Target, an IS30 family transposase from an unclassified Cryobacterium (possibly a single domain): MKDRPAEADDRQTPGHWAGDMIVGRYSASHIVTLVERHSRLLIAIPLPLGAKSERVIAALIDVFNKLPEPLRRTSTWDRGTEMVRHADFTAATGVPVFFCEAYSPWQRGTNENTNGLLRQYLPKSTDLNLTSATRLEEIVTELNDRPRRALKWQTPHEVYNAAVLASTA

Starting binder, a nanobody: QVQLVESGGGLVQAGGSLRLSCAASGFSSSAFTSYWYRQAPGKEREWVAAIRSRSGKTEYADSVKGRFTISRDNAKNTVYLQMNSLKPEDTAVYYCYVINYLPYWGQGTQVTVSA

Here is the predicted structure of the unmutated complex.
């Protein structure tokens, strides 16, 4: 955590992602969440074949290689087994991975807020493998198009789009 | 399954016009922010134009303002890039890009502008 660029903490610089995982009923189904810390943009990655580390890393590599280059600067995670193969992720994407310190809950705030919003649609009793791609798209679109007080009543999509336009022109 | 398919590229002489299409399939939503990017040989992929999901607001890179127009037909889930007054420096592979709950890229279409 001490080696993470200071800009990743200030939420003013695009391209710094916070990663987490939500688990469904009996911890038997999983969705990886990525939240862009500047815009609050949510990406949700279903894991229908399970959450073994190699599958999580493969899914993350696929998604990060599809992000515009200026918007894939860092990825921050809780200490967890899902990211035990983080070196493979960094080798494949060029994106450094940082881990939250155990006693620093403020480092996790963005994911906790977004996971809380997502849980309103996908309670812990949900079998996430039965959540259709259509339903997941509807939920994530609603969250990304919701005006946020923290964004001066802009939406996550609007702030993300402005960052894309500013950083890659 | 989700796909973005670009079409309309080709060879054109400087000063000419082309219209690119990006047909989206497999999405449940008909409107999302769409971008056009381009990549010339040996260069990084760069943003060209965007059309926003709900407002329909359009935005352009300075290098193409006044010459290119992005538009969208929500009924066909298709985004267009009308390219006028083409220059040799517009030669590139043109890609469409969208992000909803996941990022998606098309395969690209080649545009070649001869002097």
């Amino acid at each position: 955590m001490k080696d993470r660029p200071a800009e990743a903490d200030d939420r003013q610089t695009p391209g710094h992602w916070a990663g987490d995982m939500i688990v469904g009923r009996y911890s038997a189904s999983h969705i990886v969440t990525l939240v862009e810390r500047h815009s609050r943009l949510l990406i949700a990655i279903p894991l229908p074949l399970g959450a073994k580390s190699e599958r999580v890393i493969a899914a993350l590599i696929d998604v990060f290689n599809k992000l515009p280059e200026p918007l894939r600067r860092t990825s921050t995670w809780d200490r967890g087994t899902e990211m035990v193969r983080h070196a493979d992720f960094t080798a494949a994407t060029g994106v450094p991975v940082f881990f939250c310190e155990a006693y620093s809950p403020w480092q996790r705030g963005t994911n906790e807020n977004t996971n809380g919003l997502l849980r309103q649609y996908l309670p812990k009793s949900t079998d996430l493998n039965l959540t259709s791609a259509t339903r997941l798209e509807e939920i994530v679109t609603e969250l990304n198009d919701r005006p946020r007080r923290a964004l001066k009543w802009q939406t996550p999509h609007e702030v993300y789009n402005a960052a894309v336009l500013a950083s890659t022109a | 399954q989700v796909q973005l398919v670009e079409s309309g590229g080709g060879l054109v002489q400087a000063g000419g016009s082309l219209r690119l299409s990006c047909a989206a399939s497999g999405f449940s939503s008909s409107a999302f922010t769409s971008y056009w990017y381009r990549q010339a040989p040996g260069k990084e992929r760069e943003w060209v134009a965007a059309i926003r999901s709900r407002s329909g607001k359009t935005e352009y890179a300075d290098s193409v303002k006044g010459r290119f127009t992005i538009s969208r037909d929500n009924a066909k889930n298709t985004v267009y890039l009308q390219m006028n007054s083409l220059k040799p420096e517009d030669t590139a592979v043109y890609y469409c890009y969208v992000i909803n709950y996941l990022p998606y890229w098309g395969q690209g279409t080649q545009v070649t502008v001869s002097a």

The site on the target combines a largely hydrophobic strand (L41 to I45), a neighboring patch (V63 and K66 to E69), and helices spanning T134 to D145 and H157 to T168. The nanobody's CDR3 loop covers the strand and patch, while CDR1 meets the helices. Numbering is sequential along each chain, with no antibody scheme. All structures and outcomes here are computed, and none has been tested experimentally. Each candidate mutates the baseline, the best binder so far.

The first candidate changes P to V at position 103, in CDR3, and is predicted to bind far more weakly. The proline rests against target V63, K66 and L67, whereas the mutant has no reliable pose. Valine is also hydrophobic, so the ring's shape or its restraint on the backbone probably matters.

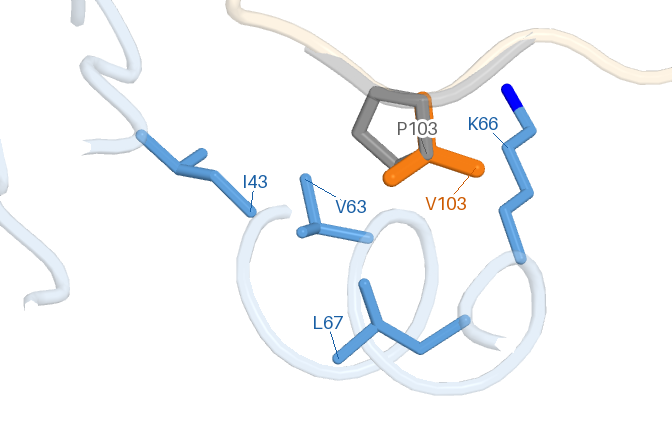
P to V at position 103, overlaid on the baseline pose near target V63, K66 and L67, with the old side chain gray, the new one orange and target residues blue. The close-ups each come from a single predicted structure, whose polar contacts are dashed; the text follows the consensus of the predictions, so the two can differ.

Next come S to T at position 28, S to F at 29, T to S at 33 and P to F at 103. Predicted affinity decreases sharply, and the binder cannot be placed with confidence. The CDR1 mutations touch residues that hydrogen-bond to target E137 and N161, but losing the proline could be enough by itself.

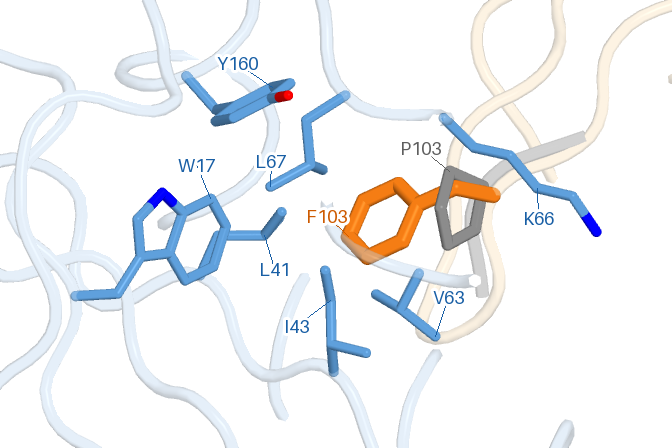
P to F at position 103, overlaid on the baseline pose near target V63, K66 and L67.

With S to T at position 28, N to L at 100, Y to A at 101 and P to F at 103, the candidate greatly underperforms in silico. No dependable pose emerges. Leucine cannot make the asparagine's hydrogen bond to target E137, and alanine lacks the ring that covers target L136, E137 and V140. The proline is gone too, so the cause stays ambiguous.

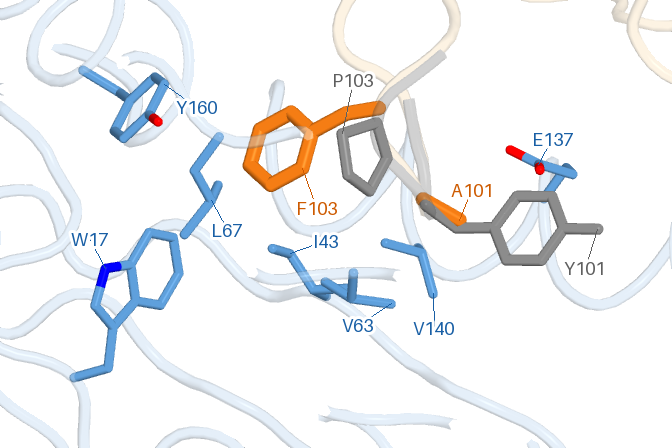
Y to A at position 101 and P to F at 103, with target V63, L67, E137 and V140.

Changing T to N at position 33, in CDR1, and R to L at 52, in CDR2, gives a candidate predicted to bind more tightly. Position 33 trades a hydrogen bond to target N161 for one to the backbone of target H157. Leucine settles against target N161, which arginine only grazes, although binder I99 loses contact with target I43. A closer fit to this helix may explain the gain, but neither mutation is tested alone. Both enter the baseline.

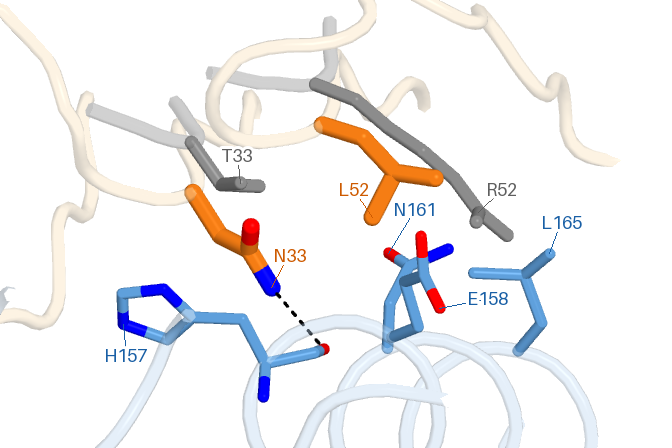
R to L at position 52 and T to N at 33, with target H157, E158 and N161.

The next candidate carries F to M at position 27, S to T at 28, A to R at 31 and Y to H at 101, and it outperforms the baseline in silico. Position 27 stays peripheral, and position 28 loses its hydrogen bonds to target E137, but the longer R31 now lies against target T141. Histidine keeps the backbone hydrogen bond to target A44 while giving up contact with target L136. Binder N100 shifts its hydrogen bond from target E137 to T141. Arginine plausibly suits this acidic helix, though credit cannot be divided. All four are carried forward.

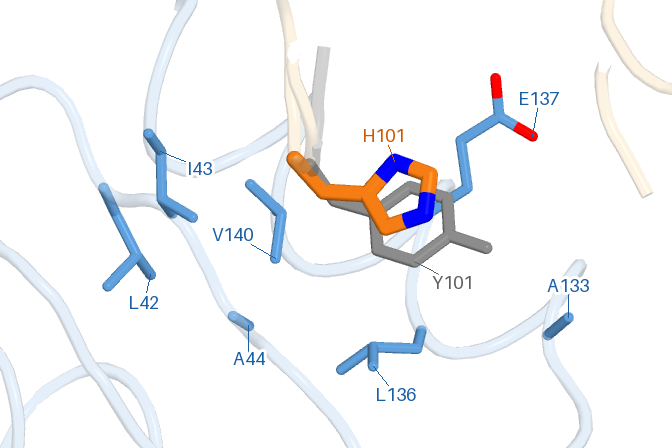
Y to H at position 101, with target A44, L136, E137 and V140.

Combining R to K at position 31, S to N at 53, I to Q at 99 and P to F at 103 causes a large decrease in predicted affinity. The pose becomes uncertain. Binder S53 hydrogen-bonds to target D145 and H157, where a larger residue may not fit. Glutamine also brings a polar amide to the spot where isoleucine meets target L41 and Y160, and the proline is again missing.

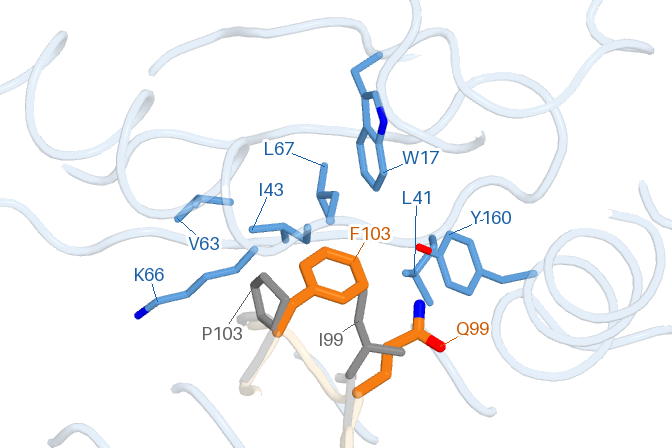
P to F at position 103 and I to Q at 99, overlaid on the baseline pose near target L41, V63, L67 and Y160.

A candidate with L to V at position 52 and L to G at 102 is predicted to bind much more weakly, with no trustworthy pose. Valine may be too short to reach target E158 and N161. Binder L102 only skims the target's strand, but glycine could loosen CDR3.

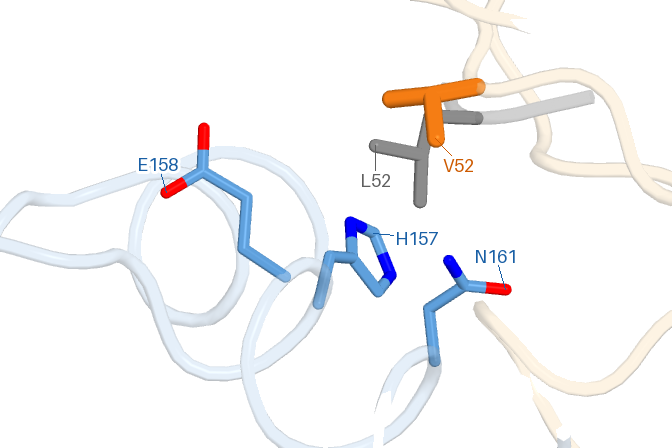
L to V at position 52, overlaid on the baseline pose near target H157, E158 and N161.

Now G to L at position 26, R to S at 31, Y to D at 35 and N to Y at 100 arrive together. The candidate underperforms badly in silico, leaving its placement unresolved. Position 26 has no steady target contact, but the others do: R31 leans on target T141, Y35 on target N161 and V164, and N100 hydrogen-bonds to target T141 and H157. Any of these could be disrupted.

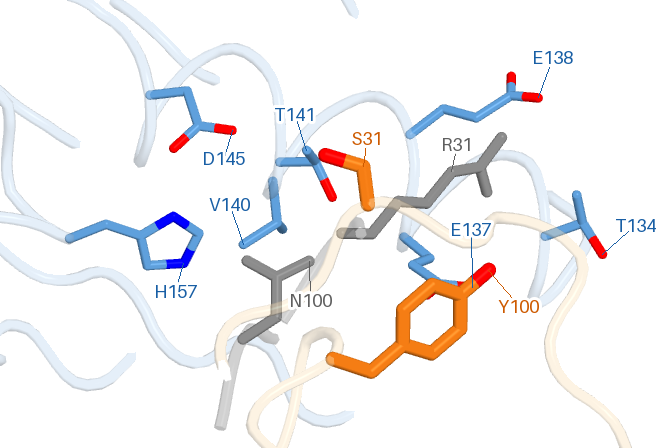
N to Y at position 100 and R to S at 31, overlaid on the baseline pose near target E137, T141 and H157.

After Y to E at position 35, L to N at 52, R to V at 54 and Y to H at 97, predicted affinity decreases steeply. Glutamate loses the tyrosine's hydrogen bond and packing at target N161 and V164. Asparagine retains only target E158, valine forfeits the salt bridge to target D145, and histidine scarcely reaches target P68. Binder S53 also lets go of target H157. New contacts from binder I99 to target I43 and from binder N100 to target E137 apparently cannot compensate.

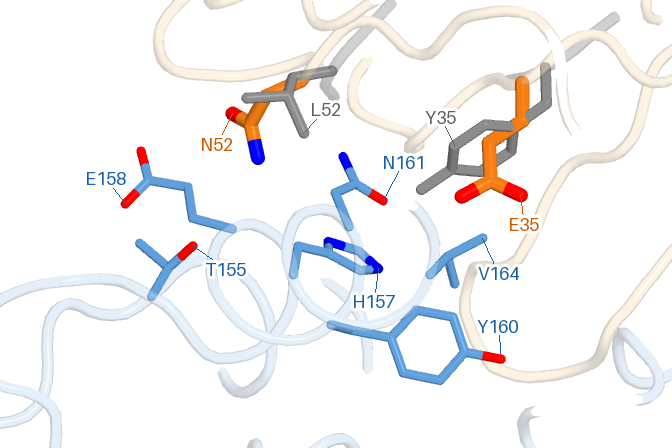
L to N at position 52 and Y to E at 35, with target E158, N161 and V164.

On its own, I to M at position 99 is predicted to bind more weakly. Methionine keeps target L41 and Y160 and adds I43, and binder S29 gains a backbone hydrogen bond to target E137. However, binder H101 loses its backbone bond to target A44, and binder S53 no longer packs against target H157. The longer side chain may nudge CDR3 off the strand, so extra contact need not mean a better fit.

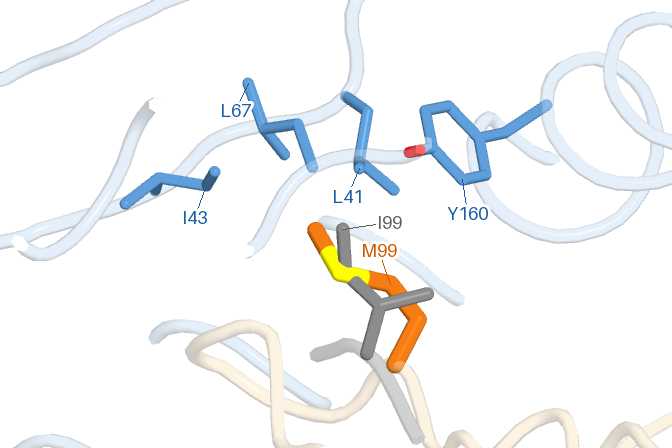
I to M at position 99, with target L41, I43 and Y160.

The pair I to T at position 99 and L to P at 102 underperforms by a wide margin in silico and yields no convincing pose. Threonine offers target L41 and Y160 less nonpolar surface, while proline could distort the backbone beside the bond to target A44.

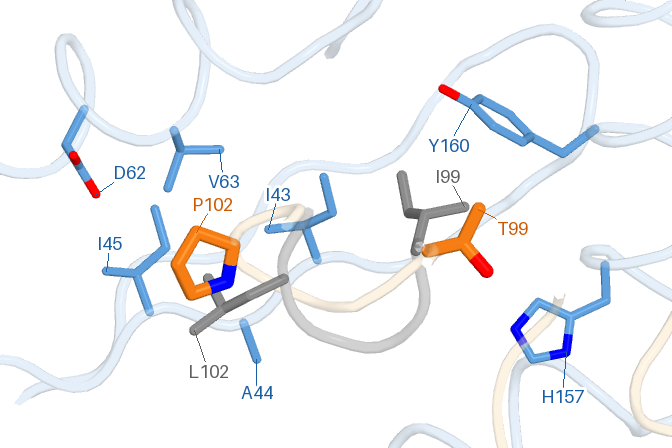
I to T at position 99 and L to P at 102, overlaid on the baseline pose near target I43, A44 and Y160.

With only L to F at position 52, the candidate is predicted to bind far more weakly. The ring still touches target N161, but no longer E158. Binder N33 loses its hydrogen bond to target H157, and binder S53 loses those to target D145 and H157, although binder N100 regains one to target E137. The bulkier ring probably pushes its neighbors away from their partners.

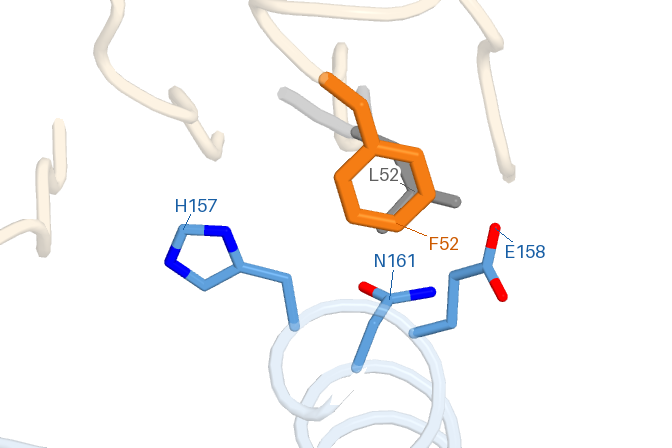
L to F at position 52, with target H157, E158 and N161.

Changing M to Y at position 27, in CDR1, increases predicted affinity. Both residues merely brush target E137, and binder N100 loses its packing on target T141, so these contacts do not explain the gain. The mutation joins the baseline, in whose model binder R31 forms salt bridges with target E137 and E138.

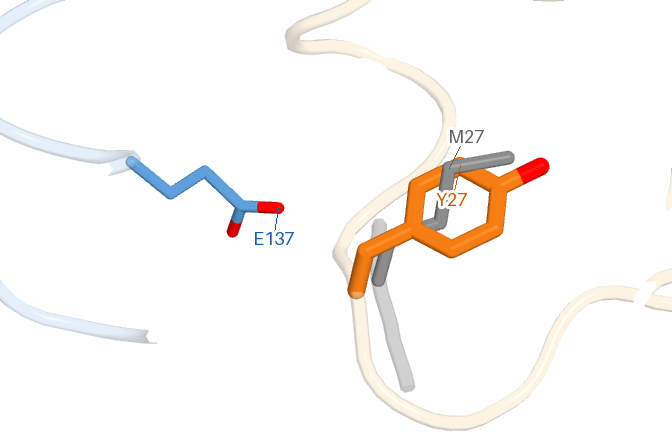
M to Y at position 27, with target E137.

Another candidate takes R to T at position 31, L to H at 52, I to V at 99 and P to Y at 103. It strongly underperforms in silico, without a credible pose. Threonine cannot form those salt bridges, and valine has less reach toward target L41 and Y160. Rings at 52 and 103 may also crowd target N161 and the patch around target V63.

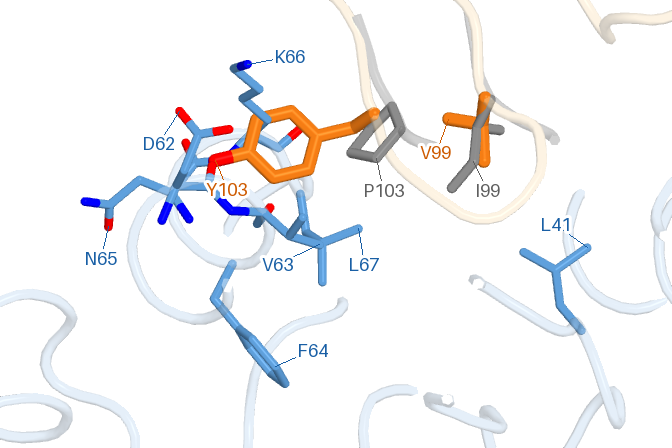
P to Y at position 103 and I to V at 99, overlaid on the baseline pose near target L41, V63, K66 and L67.

With N to S at position 33, N to Q at 100, H to P at 101 and P to I at 103, predicted affinity decreases greatly and no pose is well defined. Binder N33 bonds to target H157, and binder N100 to target T141, N144 and H157, so changing their lengths could spoil the geometry. Proline at 101 lacks a backbone NH and may upset pairing with target A44. P103 is lost as well.

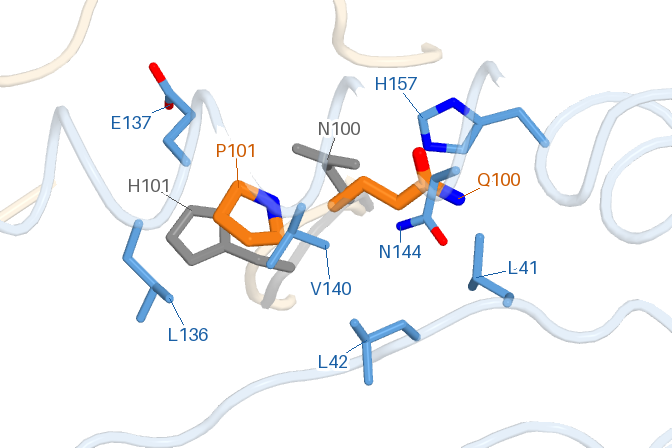
N to Q at position 100 and H to P at 101, overlaid on the baseline pose near target E137, V140, N144 and H157.

The best design overall carries the mutations to Y27, T28, R31, N33, L52 and H101. It has a confidently modelled interface and is predicted to bind far more tightly than the starting nanobody.

Final binder: QVQLVESGGGLVQAGGSLRLSCAASGYTSSRFNSYWYRQAPGKEREWVAAILSRSGKTEYADSVKGRFTISRDNAKNTVYLQMNSLKPEDTAVYYCYVINHLPYWGQGTQVTVSA

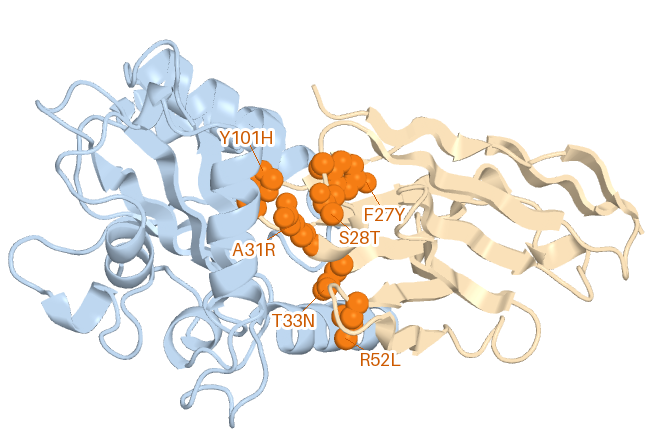
The final complex, with the target pale blue, the binder pale orange and side chains that differ from the start as orange spheres.

For this target, the predictions favor a CDR3 with proline at 103 against target V63, K66 and L67, isoleucine at 99 against target L41 and Y160, and a backbone at 101 that pairs with target A44. Along the helices, they favor leucine at 52 beside target N161 and tyrosine at 27, whose role is unexplained.

Other preferences rest on grouped mutations and are less certain: arginine at 31 and 54 facing the target's acidic E137, E138 and D145, compact hydrogen-bonding residues at 33, 53 and 100 around target H157, and tyrosines at 35 and 97 covering target V164 and P68. The predictions argue against replacing binder P103, lengthening I99, putting a bulky ring at 52, or introducing glycine or proline at 102, though that last warning also comes only from combinations.